Binder mutations against a Tenacibaculum DUF1579 domain-containing protein

Target sequence: MKLKLSLILCFLITAFSLQAQTEKEALSKLSFMIGNWKGTSFSFSEKGTKSTEVTEDVDYKMNGSLVILDVKSPWIELHTIISYSVKDQCYYYHPFSKKGLRDKYKSNFEDNVFRVYFSKERRLTFTLTKEGYFHEFGENLKDGKWKKYFEDILKPIQK

Starting minibinder: MPDLPLPGFLRVMSDEELKEVARQLLVVKAGGDESAADKFDPENFDLDDFFDAYFETWDKYYAQ

The two are predicted to dock like this:
């Protein structure tokens, strides 16, 4: 009894520790986003594709407990905070514009991509291209298939 | 004329915010007549139709 109880307790403590993830540990997985980026933003519609130049600056803040994204183009100026909730076991994407906070969106990191869910039918994806460029795109669900409505492909620059 | 968001902001708007922009598109198409928004039906909101209508309206009234 005592030996079996001790082994069970040790296993439970170990399993609990392996499931716990700090804010820093969760956000460290987003290191692929960190940098100063410049390139092209594409918007898609049935009338064709439009594009504009865009910059995005991505940094850790609060000793690695937040990721901050600053995007700027003729079409957008946005300050976004990415946080991790240990309680909820998920990331949150908090976009701020000149009109203030937009909303807070649940997000995850799976299969080497970061995804933000605006709804069951609309999401963002953040990843790198094969060349190592910052790659962000938005998709809406149409007829059971995800369809891109915008796409950013940004090269690293020195500031 | 209502103040439509720039194309980039659509990327981070909630579906409820996009519905409000869709309502405003009716006002823009009516030359600023706020009563045109009475025709908006949020229960028939479709994202693909919205994006097409937005860019058509933006190109006609704001991109110039």
């Amino acid at each position: 009894m005592k030996l079996k109880l001790s082994l069970i307790l040790c296993f439970l403590i170990t399993a609990f520790s392996l499931q716990a993830q700090t804010e820093k540990e969760a956000l460290s997985k987003l290191s692929f986003m960190i940098g100063n980026w410049k390139g092209t933003s594409f918007s898609f519609s049935e009338k064709g594709t439009k594009s504009t130049e865009v910059t995005e600056d991505v940094d850790y803040k609060m000793n690695g407990s937040l990721v901050i994204l600053d995007v700027k183009s003729p079409w957008i100026e946005l300050h976004t905070i990415i946080s991790y909730s240990v309680k909820d076991q998920c990331y949150y994407y908090h976009p701020f514009s000149k009109k203030g906070l937009r909303d807070k969106y649940k997000s995850n990191f799976e299969d080497n991509v970061f995804r933000v869910y605006f709804s069951k039918e609309r999401r963002l994806t953040f990843t790198l291209t094969k060349e190592g460029y910052f790659h962000e795109f938005g998709e809406n669900l149409k007829d059971g298939k995800w369809k891109k409505y915008f796409e950013d492909i940004l090269k690293p620059i020195q500031k | 004329m209502p103040d439509l968001p720039l194309p980039g902001f659509l990327r981070v708007m909630s579906d409820e915010e996009l519905k409000e922009v869709a309502r405003q598109l009716l006002v823009v198409k009516a030359g600023g007549d706020e009563s045109a928004a009475d025709k908006f039906d949020p229960e028939n909101f479709d994202l693909d139709d919205f994006f097409d209508a937005y860019f058509e309206t933006w190109d006609k009234y704001y991109a110039q």

All structures and binding effects described here are computed predictions, not measurements.

1. Problem: How does L6V + D52K compare with the starting design? Solution: It underperforms in silico. Originally, the binder's loop residue L6 rests against target W75, and D52 in helix 4 hydrogen-bonds to the backbone of target E46. The variant cannot be placed reliably, and neither mutation can be blamed individually. The starting design stays.

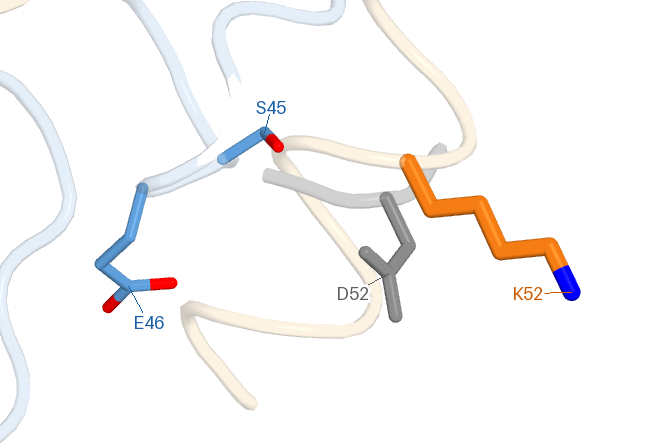
D52K near target S45 and E46, with the old side chain gray, the new one orange and target residues blue. In every panel, a dashed line is a polar contact in that particular model; the discussion ignores those that don't recur across predictions.

2. Problem: What does V12I + D15Y do to the starting design? Solution: The pair is predicted to impair binding and is dropped. Binder V12 in helix 1 sits against target L78, Y93 and F118, while D15 in helix 2 hydrogen-bonds to target S119 and pairs with R122. Tyrosine cannot preserve that salt bridge, but without a dependable pose the cause remains uncertain.

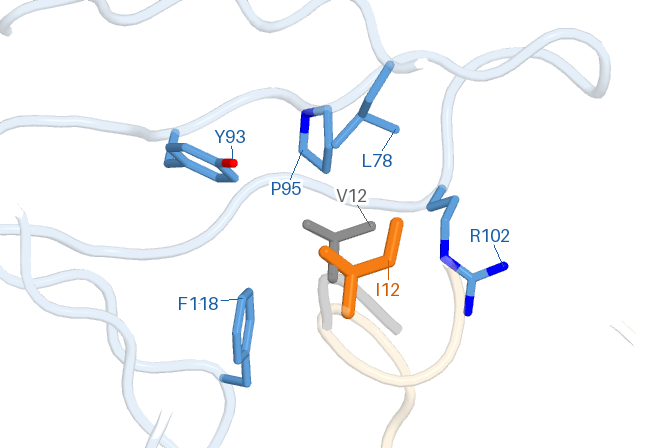
V12I among target L78, Y93, P95 and F118.

3. Problem: What follows from D48F in helix 4? Solution: The modelled interface improves. Aspartate formed a salt bridge with target K142; phenylalanine instead contacts target S45, E46, N140, K142, K147, K148 and Y149. Tyrosine rings and the hydrocarbon stems of lysines offer nonpolar surface, so broad packing probably outweighs the lost charge pair. D48F is carried forward.

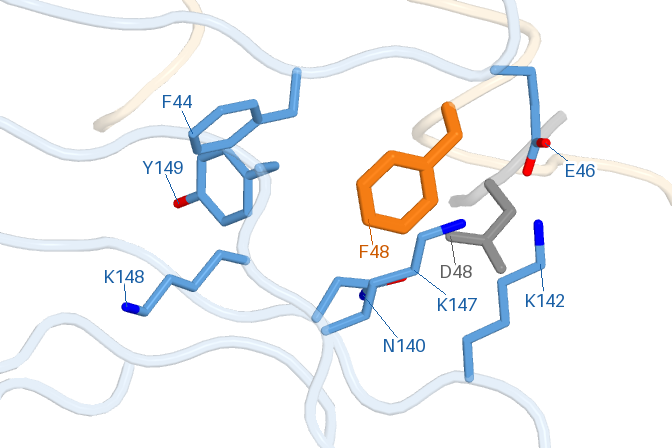
D48F with target E46, N140, K142, K147, K148 and Y149.

4. Problem: How does V12T in helix 1 affect the best design so far? Solution: Predicted binding is about the same, and V12 stays. Threonine keeps valine's contact with target F118 but loses L78, and a backbone hydrogen bond between binder S14 and target Y105 disappears. Its valine-like shape may explain the tolerance.

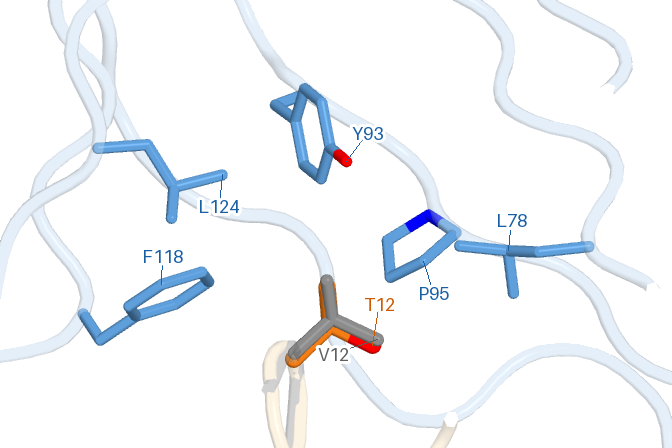
V12T beside target L78, P95 and F118.

5. Problem: What happens with F51V in helix 4? Solution: The variant performs comparably in silico and is not adopted. Valine still touches target S45 but no longer reaches Y149. Elsewhere, binder R11 gains a salt bridge to target E136, and binder F55 meets target W75. A ring at position 51 appears dispensable.

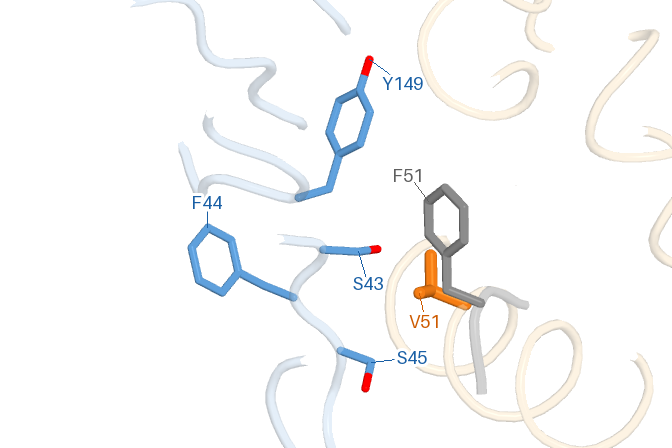
F51V near target S45 and Y149.

6. Problem: Does F55Y in helix 4 change the prediction? Solution: The modelled interface holds level, so F55 remains. Both rings lie against target S43 and K50, and tyrosine adds a hydrogen bond to S43. That bond may only repay the cost of taking a hydroxyl out of water.

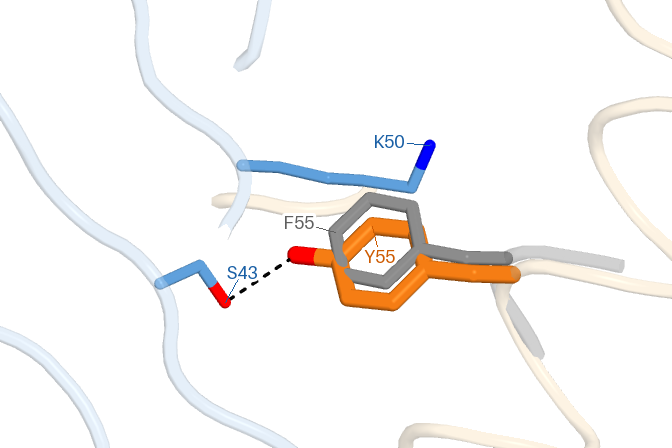
F55Y alongside target S43 and K50.

7. Problem: How does F51L + F55W fare in helix 4? Solution: It outperforms the best design so far by a wide margin in silico, and both mutations are kept. Leucine preserves contact with target S45 and Y149. Tryptophan retains packing against target S43 and K50, hydrogen-bonds to S43 and reaches W75, while binder V12 gains target P95. The larger ring plausibly fills this site better, although the round does not separate the mutations.

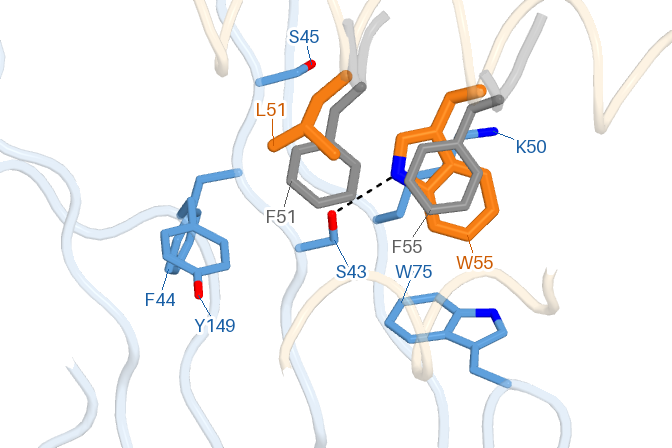
F51L + F55W with target S43, S45, K50, W75 and Y149.

8. Problem: What is the effect of D46R in the loop before helix 4? Solution: The modelled interface deteriorates, and D46 stays. The aspartate lies near the like-charged target E46 but forms a salt bridge with target K142. Arginine makes no lasting target contact, suggesting that the bridge matters more than relief from repulsion.

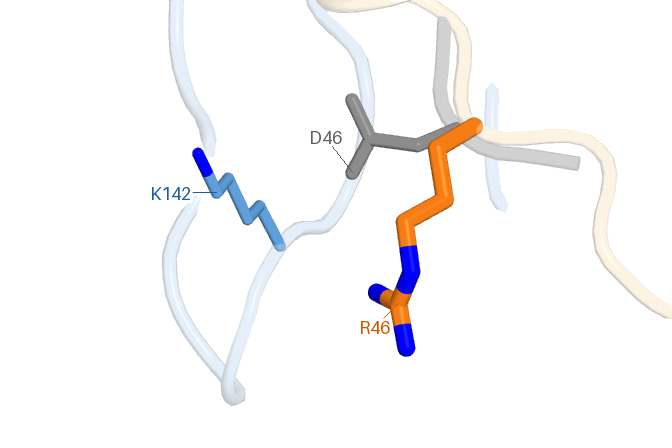
D46R next to target K142.

9. Problem: What does D46E do at the same binder position? Solution: It leaves predicted binding essentially unchanged and is not taken up. Glutamate keeps the bridge to target K142 and adds packing against it, while remaining near the target's own E46. Together with round 8, this suggests that negative charge matters more here than length.

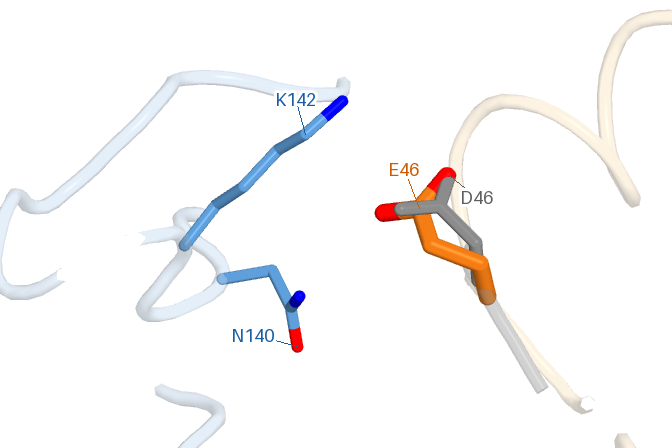
D46E near target N140 and K142.

10. Problem: How does D52S in helix 4 compare? Solution: It roughly matches the best design so far in silico, so D52 is retained. Serine loses packing against target E46 but preserves hydrogen bonds to target S45 and the backbone of E46 and K47. Those bonds evidently need no charge.

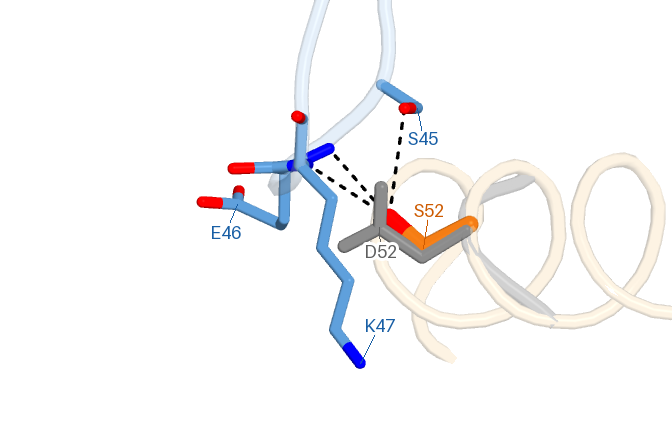
D52S beside target S45, E46 and K47.

11. Problem: What results from W55D in helix 4? Solution: The mutation is predicted to impair binding and is discarded. Aspartate only grazes target S45 and K50, giving up tryptophan's hydrogen bond to target S43 and its packing against S43, K50 and W75. A new salt bridge between binder E56 and target K47 apparently cannot make up for the missing ring.

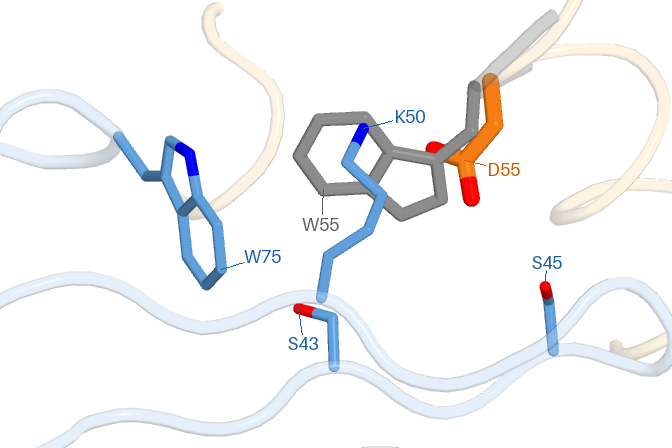
W55D among target S43, S45, K50 and W75.

12. Problem: How does the design respond to D49K in helix 4? Solution: This mutation is predicted to improve binding and is carried forward. Aspartate placed a negative charge near target E46, whereas lysine rests against that residue. Binder F48 also gains a backbone-to-backbone hydrogen bond with target E46. Relief of repulsion is a likely explanation, and unlike binder D46, D49 had no salt bridge to the target to lose.

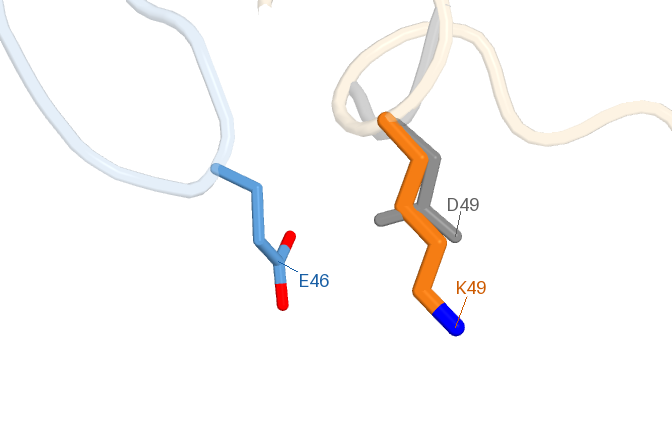
D49K next to target E46.

13. Problem: What does M13S + E17L do? Solution: The variant underperforms severely in silico and is set aside. Beforehand, binder loop residue M13 makes a backbone hydrogen bond with target R122, and E17 in helix 2 merely brushes target L101. No reliable bound arrangement emerges afterward, and these modest contacts do not explain so large a loss.

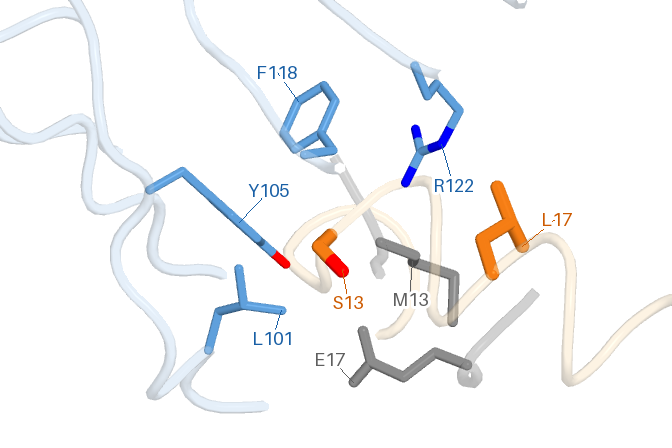
M13S + E17L laid onto the earlier design's pose, with target L101, Y105, F118 and R122.

14. Problem: What comes of D3E in the binder's opening loop? Solution: Computed binding hardly shifts, and D3 stays. The longer glutamate turns a glancing contact with target K99 into a salt bridge. Charge pairs near a chain end may contribute little because they tend to be mobile and exposed to water.

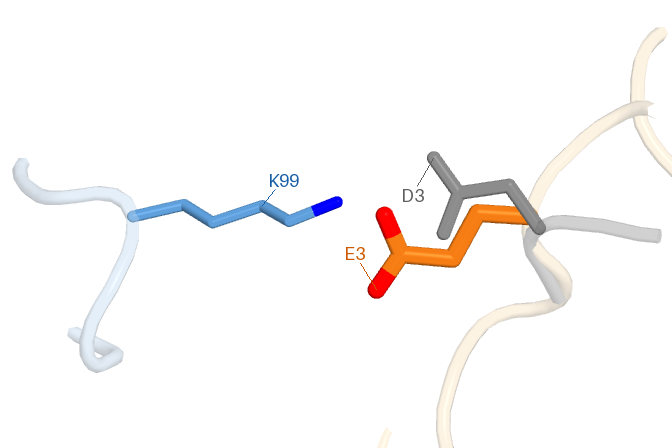
D3E near target K99.

15. Problem: How does L47F + A53K in helix 4 perform? Solution: The modelled interface deteriorates sharply, and neither mutation is kept. Phenylalanine retains leucine's contacts with target N140 and Y149 and adds R122, while position 53 has no persistent target contact before or after. Binder L18 loses target R122, and binder P7 loses target W75. The ring may disturb neighboring packing, but an effect of A53K cannot be excluded.

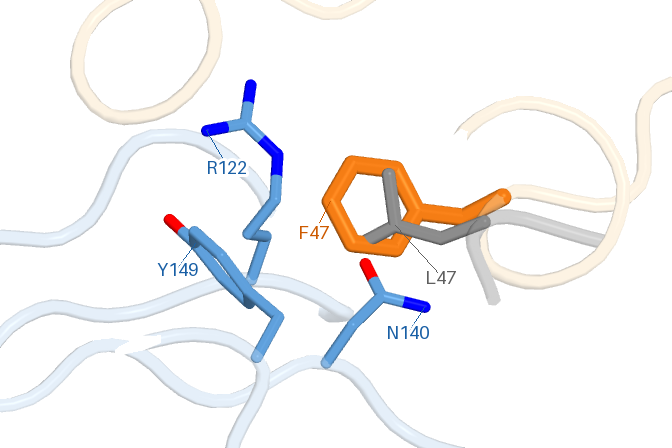
L47F with target R122, N140 and Y149.

16. Problem: What is the outcome of F48V in helix 4? Solution: It underperforms in silico, so F48 remains. Valine keeps contact with target S45 and E46 but loses N140, K142, K147, K148 and Y149. Binder R11 also loses its bonds to target E136 and Y149. As in round 3, the ring's reach seems important, and a small hydrophobic side chain does not replace it.

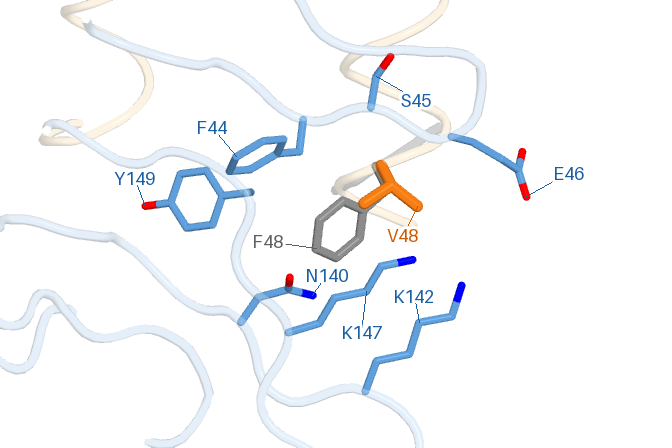
F48V among target S45, E46, N140, K142, K147 and Y149.

The best design overall carries D48F + D49K + F51L + F55W and far outperforms the starting design in silico, with a confidently predicted interface.

Final sequence: MPDLPLPGFLRVMSDEELKEVARQLLVVKAGGDESAADKFDPENFDLFKFLDAYWETWDKYYAQ

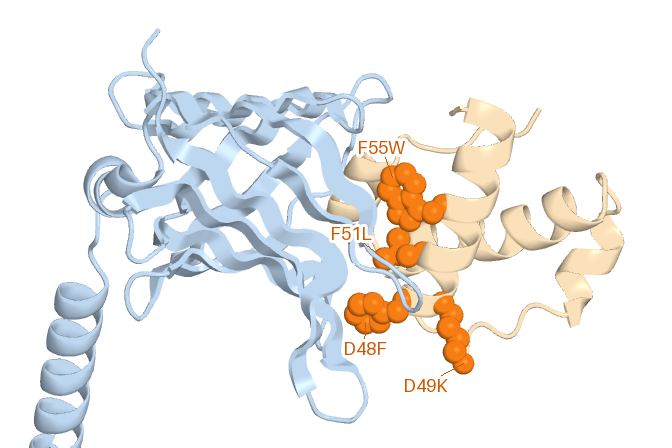
The final complex, with the target pale blue, the binder pale orange and the side chains of D48F + D49K + F51L + F55W as orange spheres.

Against this target, the predictions favor large aromatic side chains at binder positions 48 and 55. Phenylalanine at 48 spans target S45, E46, N140, K142 and K147 through Y149, while tryptophan at 55 engages target S43, K50 and W75. Charge preferences are local: binder position 46 favors an acid to pair with target K142, whereas position 49 favors lysine over aspartate beside target E46. Binder position 51 accepts several hydrophobic residues, and 52 can hydrogen-bond through aspartate or serine.

The rest of the modelled interface is less directly tested. Binder L6, P7 and G8 meet target W75, and binder F9 and V12 cover target L78, with threonine tolerated at 12. Binder R11 pairs with target E136 and D152, binder D15 with target R122, and binder D59 with target K50.

The predictions favor avoiding small side chains at binder positions 48 and 55 and arginine at 46. They also disfavor L6V + D52K, V12I + D15Y and especially M13S + E17L and L47F + A53K, each judged only as a pair.